Reshaping a minibinder against an Exiguobacterium DUF2750 protein

The target is a DUF2750 domain-containing protein from Exiguobacterium: MFINKEQSAEQAELFLETVLETGAVYGLSKFEQSGWTNCPSNQEESDVLLFFSSKSAAKALQTKEWADYHLIRLDLDLFMDGWLPNMIDDGLYCGLDWGPELVGLELDPENVLADLEGSHDSGAS

The starting design is an 84-residue minibinder: RLSRSEQEREFREMLLQRRRAIERFIERYREAIARGEQPPPAKNPANPDGPKTPNGAGSPLAGIYEELLRSAEAQLAIVEEALQ

The binder has two helices joined by a long loop. Helix 1 lies against the target's Phe2, Ile3, Pro40 and the loop from Trp98 to Glu106. Helix 2 meets the target around Asn38, Glu65 and Trp66, while the binder's loop reaches target Gln33 and a helix bearing Trp83, Asn86 and Asp90. All structures and binding outcomes here are computed, not measured. Each mutant is compared with the parent, meaning the best design so far, and every replacement is in the binder.

The first mutant changes Arg24 to Glu, Asn47 to Tyr and Gln75 to Phe. Predicted binding is reduced. In the parent, Gln75 hydrogen-bonds to the backbone of target Asn38, and Arg24 to that of target Asn42. Neither Phe nor Glu can donate such a bond, which may matter, but the mutant cannot be placed reliably on the target, so its contacts are unknown.

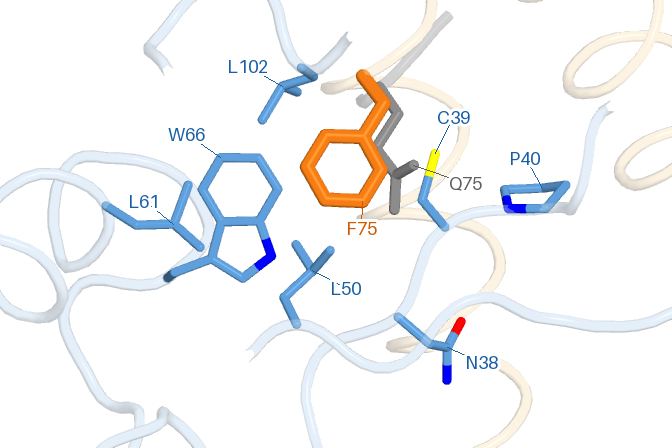
Gln75 to Phe near target Asn38, Cys39, Trp66 and Leu102, with the old side chain gray, the new one orange and target residues blue. Each close-up shows one of several predicted models, with close polar atoms joined by dashes; some don't hold up in repeat predictions, and the text doesn't count them.

Changing Pro45 to Tyr in the loop is predicted to strengthen binding. The proline rests on target Trp83 and Asn86. The tyrosine keeps both, reaches target Leu49, Met87 and Leu92, and hydrogen-bonds to Asp90 as the binder shifts position. Its ring probably fills a hydrophobic patch that proline cannot span, while its hydroxyl suits the acidic edge. This mutant becomes the parent.

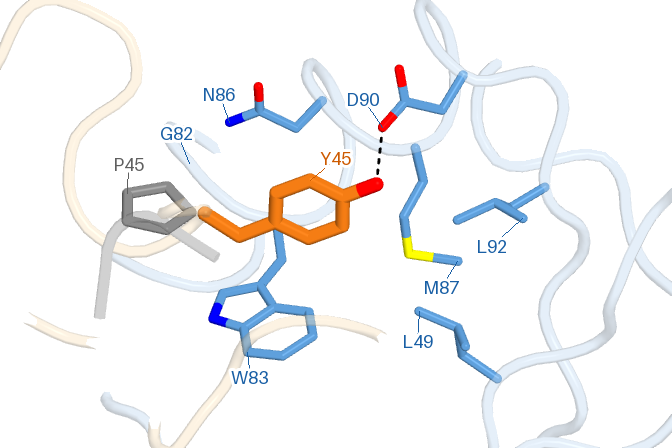
Pro45 to Tyr among target Leu49, Trp83, Asn86, Met87, Asp90 and Leu92.

With Glu8 to Arg in helix 1, predicted binding is essentially unchanged. Either side chain lies against target Phe2, suggesting that this contact uses the carbon stem and cares little about the charge at the tip. The parent stays as it is.

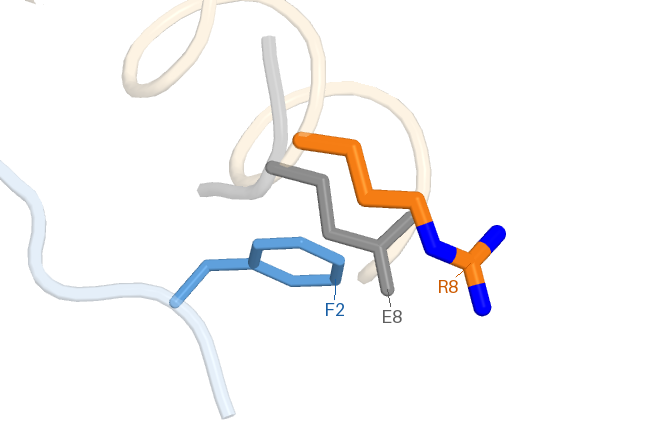
Glu8 to Arg beside target Phe2.

The loop replacement Lys43 to Arg is predicted to be tolerated, with no clear gain. Arginine preserves the salt bridge to target Asp90 and adds a hydrogen bond to target Asn86. An extra bond need not help, since polar groups give up water to form it. The replacement is not adopted here.

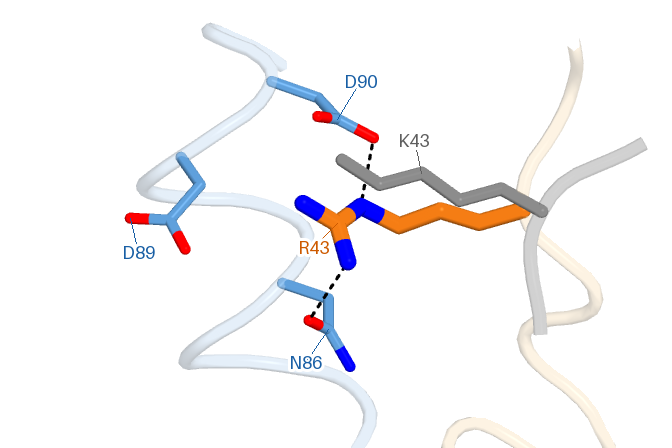
Lys43 to Arg near target Asn86, Asp89 and Asp90.

Together, Gln7 to Phe, Phe11 to Met and Ala74 to Gly are predicted to destabilize the complex. Binder Phe11 bridges target Phe2, Ile3, Glu101 and Val103, whereas methionine reaches only Phe2. Glycine nearly loses the alanine's contact with target Glu65 and may loosen helix 2. Position 7 meets target Asn4 either way, so the other two replacements are likelier causes.

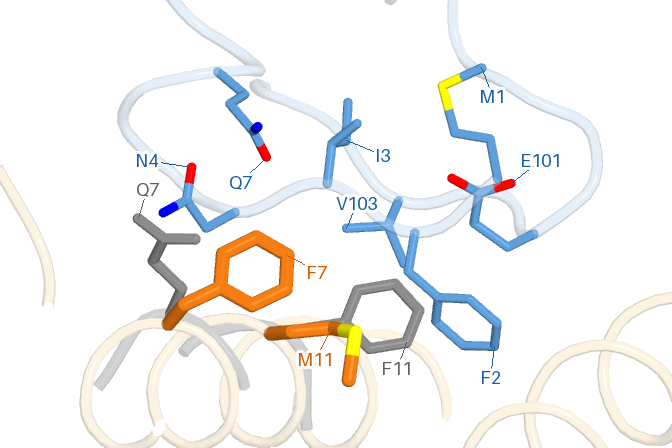
Phe11 to Met and Gln7 to Phe near target Phe2, Ile3, Asn4, Glu101 and Val103.

On its own, Phe11 to Leu is predicted to weaken binding. Leucine holds on to target Phe2 and Val103 but gives up Ile3 and Glu101. Hydrophobic character alone therefore seems insufficient: the broad ring apparently spans the two target segments better than a smaller aliphatic group does.

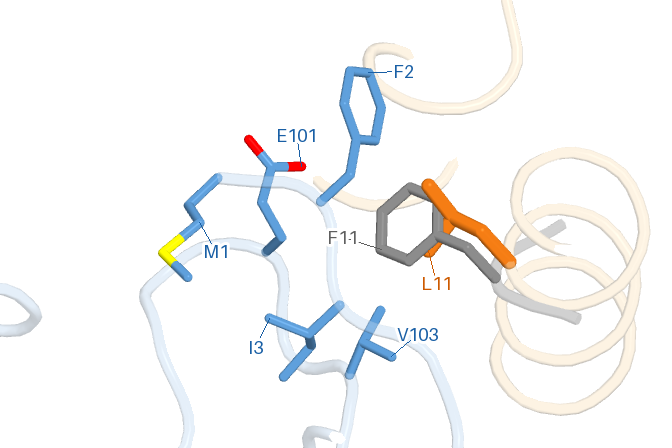
Phe11 to Leu among target Phe2, Ile3, Glu101 and Val103.

The next mutant combines Glu8 to Arg, Phe25 to Ala and Gly58 to Thr, and is superior by the score. Ala25 still touches target Pro40, and Thr58 hydrogen-bonds to the backbone of target Gln33, where glycine had no stable contact. Nearby, binder Pro60 gains a backbone hydrogen bond with target Trp36. Arg8 was neutral alone, so the benefit probably comes from a better-seated loop, less bulk at position 25, or both. All three pass into the new parent.

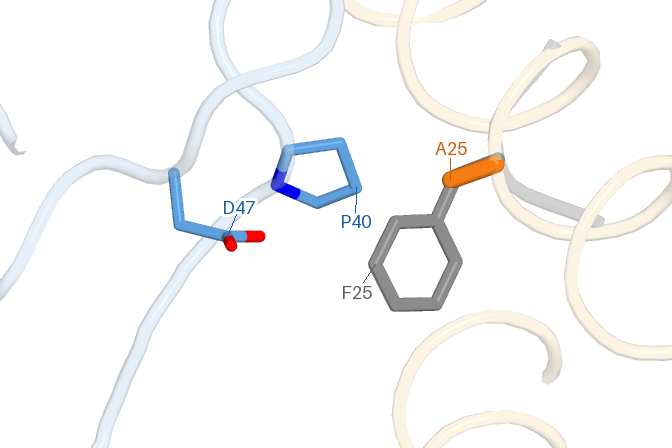
Phe25 to Ala beside target Pro40 and Asp47.

Gln7 to Val, Lys43 to Arg, Ala57 to Pro and Thr58 to Val are jointly predicted to stabilize the complex. Where Ala57 only grazed target Gln33, proline nestles against Ser29, Gln33, Trp36 and Ile72, and its ring may also stiffen the loop. Val58 bonds to target Gln33 backbone to backbone, which needs no hydroxyl. Val7 settles on target Phe2 and Ile3, and Arg43 retains the salt bridge to target Asp90. No single replacement can be credited, and all four are carried forward.

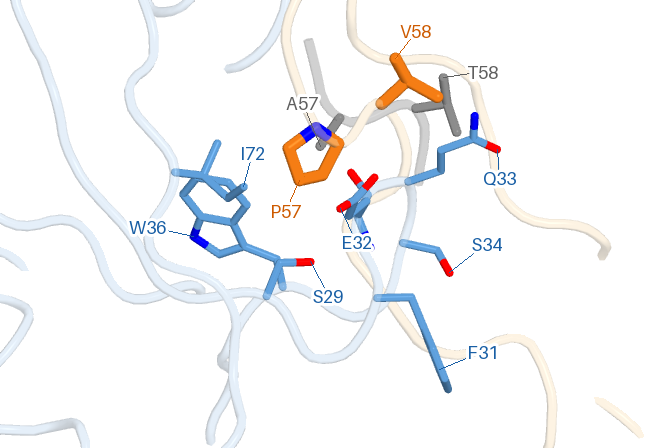
Ala57 to Pro and Thr58 to Val near target Ser29, Gln33, Trp36 and Ile72.

Ala82 to Leu, near the end of helix 2, leaves predicted binding about the same. Leucine reaches target Glu101, which alanine does not, but a charged residue is probably an unrewarding partner for it, and a few contacts elsewhere lapse. The parent keeps Ala82.

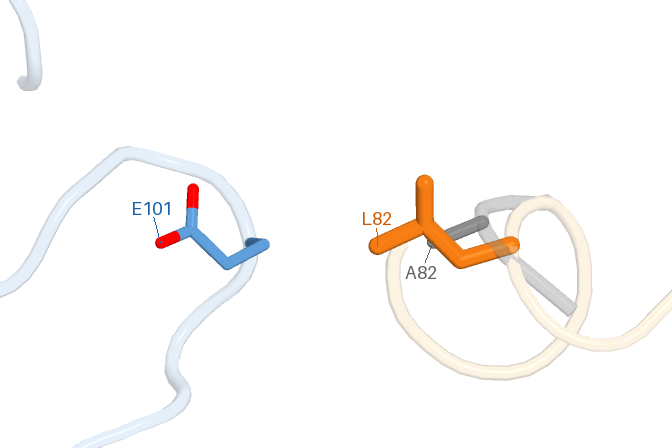
Ala82 to Leu beside target Glu101.

In helix 1, the combination of Arg8 to Phe, Phe11 to Ile, Arg18 to Leu and Ile22 to Tyr is predicted to be severely damaging. The parent's Arg18 hydrogen-bonds to the target backbone at Pro40 and Leu102, leans on Trp98 and pairs with Glu106. Leucine can supply none of those polar interactions, and the Phe11 ring is lost too. These are plausible causes only, as no dependable bound structure emerges.

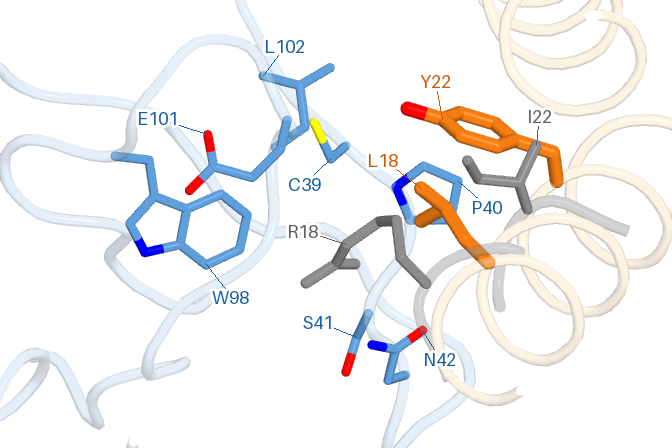
Arg18 to Leu and Ile22 to Tyr near target Pro40, Asn42, Trp98 and Leu102.

A mutant with Asn44 to Ala, Pro48 to Gly, Pro57 to Tyr and Ser71 to His is inferior by the score. Tyr57 leaves the proline's site for the patch around target Trp83, Met87 and Asp90, where binder Tyr45 loses contacts. The two tyrosines appear to compete for one place. In addition, Gly48 loses the contact with target Gly82, and His71 trades a hydrogen bond to target Glu65 for contact with Tyr69.

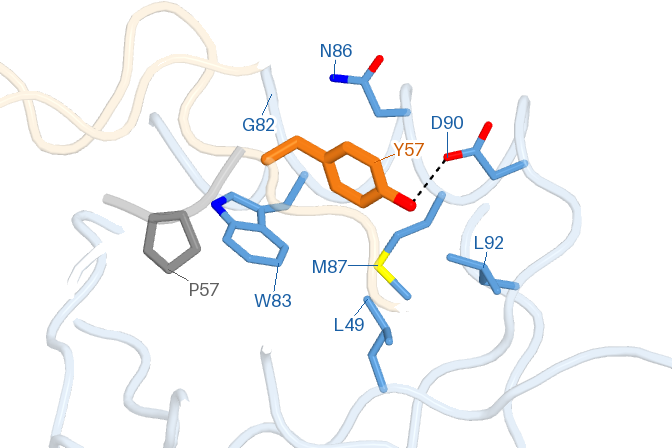
Pro57 to Tyr near target Trp83, Asn86, Met87 and Asp90, with the parent laid onto the mutant's pose.

Glu27 to Arg, Lys52 to Pro and Ile64 to Thr are predicted to be tolerated, without benefit. None of these positions holds a lasting contact with the target before or after, which probably explains the indifference. They are not kept.

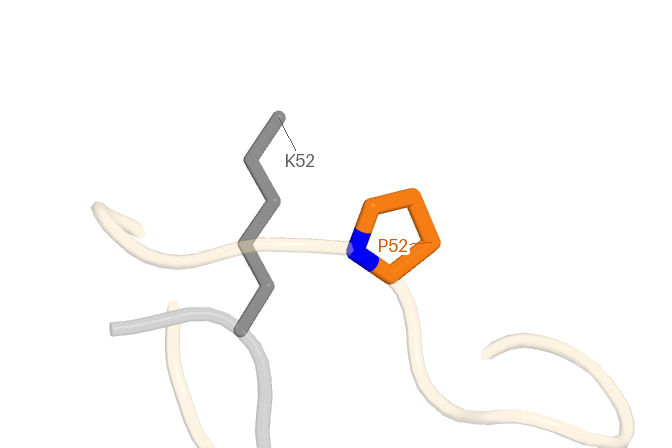
Lys52 to Pro, with the parent laid onto the mutant's pose and no target residue close enough to draw.

When Arg43 to Tyr, Asn47 to Tyr, Gly56 to Phe and Gln75 to Arg are combined, predicted binding is greatly reduced. The binder shifts, and target Asp90 loses both its salt bridge from position 43 and its hydrogen bond from Tyr45. Binder Pro57 also slips off target Ser29 and Trp36. Arg75 keeps the bond to target Asn38 and adds a salt bridge with Glu65, and Tyr47 bonds to target Glu32, but the disturbed loop seems to outweigh these gains.

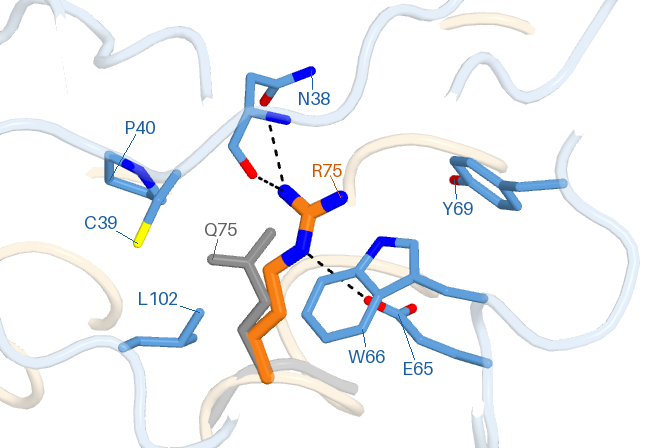
Gln75 to Arg among target Asn38, Glu65, Trp66 and Leu102.

Arg18 to His, Ile22 to Ser, Arg28 to His and Gln75 to Met are predicted to destabilize the complex sharply. The binder sits in a different orientation, with His18 and Met75 both beside target Leu105. The bonds to the target backbone at Asn38, Pro40 and Leu102 disappear, as does the packing of position 22 on target Pro40 and position 28 on target Glu45. Together, those interactions may hold the helices in register.

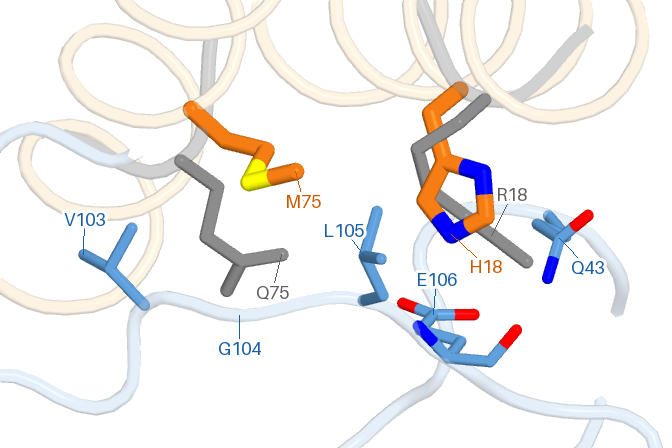
Arg18 to His and Gln75 to Met near target Val103, Gly104, Leu105 and Glu106, with the parent laid onto the mutant's pose.

Another mutant carries Arg18 to Val, Ala62 to Asp, Leu68 to Asn and Gln75 to Met. It is predicted to weaken binding. Of the arginine's partners, valine retains only target Leu102. Methionine fills the glutamine's site but lacks its hydrogen bond to target Asn38. A new salt bridge from Asp62 to target Lys30 apparently cannot make up for these losses.

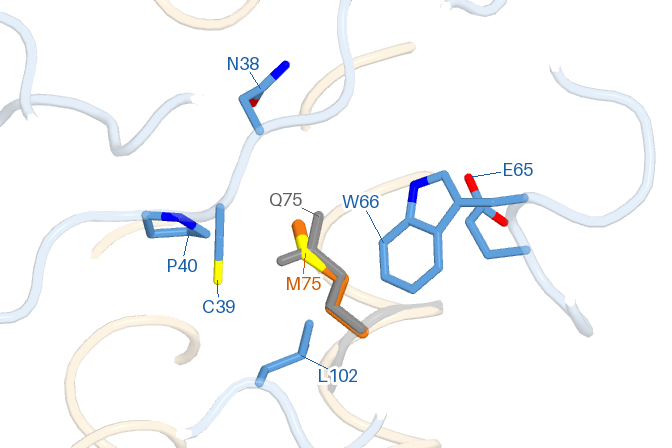
Gln75 to Met among target Asn38, Cys39, Pro40, Trp66 and Leu102.

With Leu2 to Lys, Arg18 to Lys, Ala21 to Pro and Arg24 to Gln, the design is far inferior by the score. Its placement is too uncertain for contacts to be read. Lysine keeps the charge of Arg18 but lacks its branched array of hydrogen-bond donors, and proline probably distorts helix 1 where Ala21 meets target Pro40 and Asn42. Either could be responsible.

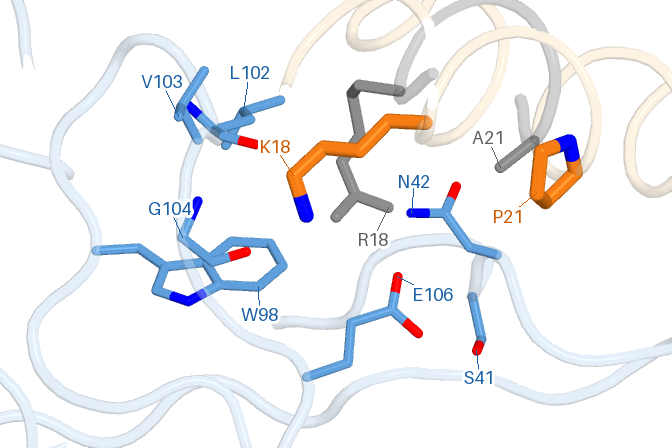
Arg18 to Lys and Ala21 to Pro near target Asn42, Trp98, Leu102 and Glu106, with the mutant laid onto the parent's pose.

Tyr29 to Ser, Pro57 to Asn and Glu67 to Met are together predicted to be damaging. Asn57 keeps none of the proline's contacts, and binder residues 58 to 60 lose their backbone bonds to target Gln33 and Trp36. This fits the idea that Pro57 positions its neighbors, although the lost contact between position 67 and target Lys30 may also contribute.

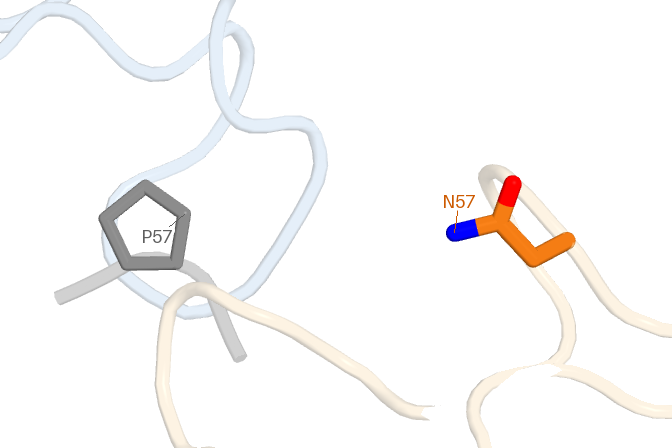
Pro57 to Asn, with the parent laid onto the mutant's pose and no target residue near enough to show.

For Gly63 to Leu in the loop, predicted binding is effectively unchanged. Leucine finds new contacts with target Phe31 and Gly35, while binder Pro57 loses target Ser29 and Ile72. Gains and losses may cancel, and the parent is retained.

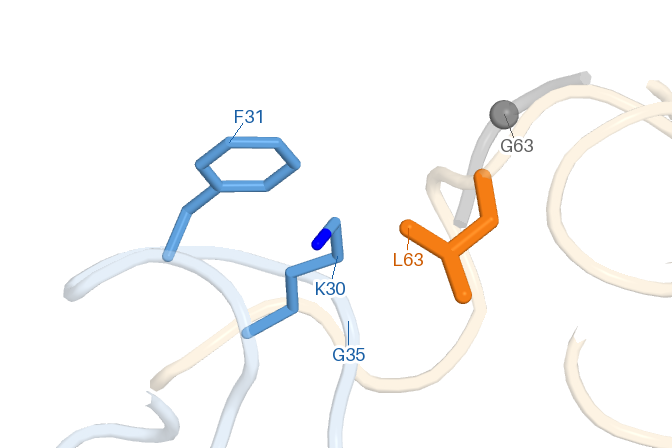
Gly63 to Leu near target Lys30, Phe31 and Gly35.

The best design overall carries Gln7 to Val, Glu8 to Arg, Phe25 to Ala, Lys43 to Arg, Pro45 to Tyr, Ala57 to Pro and Gly58 to Val. Its predicted binding is greatly improved over the start, and its interface is modelled with confidence.

Its sequence is: RLSRSEVRREFREMLLQRRRAIERAIERYREAIARGEQPPPARNYANPDGPKTPNGPVSPLAGIYEELLRSAEAQLAIVEEALQ

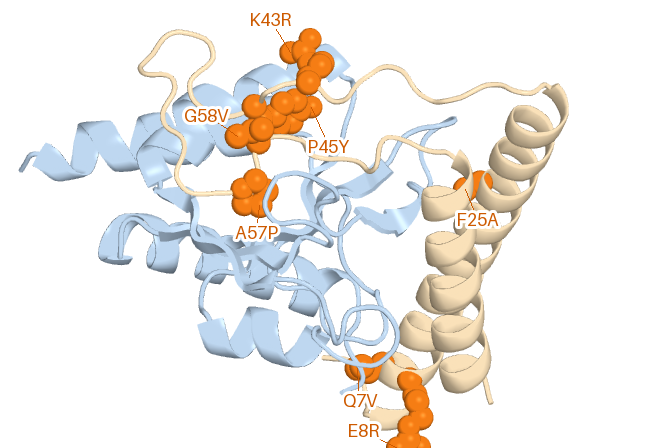
The whole final complex, with the target pale blue, the binder pale orange and side chains that differ from the start as orange spheres.

On the binder's helices, the predictions favor an aromatic ring at position 11, bridging the target's N-terminus and Val103, where leucine falls short. They also favor Arg18 and Gln75, which combine packing with hydrogen bonds to the target backbone, Arg18 adding a salt bridge to target Glu106. Every mutant that replaces either is inferior by the score, though each carries other replacements too.

In the binder's loop, the clearest preference is for Tyr45, with its ring against target Trp83 and Met87 and its hydroxyl at Asp90, supported by Lys or Arg at position 43. Evidence from combined replacements also favors a compact, rigid Pro57 and a following stretch whose backbone pairs with target Gln33 and Trp36. Small nonpolar residues suffice at positions 7 and 25.

The predictions argue against stripping the polar groups from positions 18 and 75, putting proline in the middle of helix 1, or crowding the loop with more aromatic residues. Extra leucines at the rim and replacements away from the target offer little predicted benefit.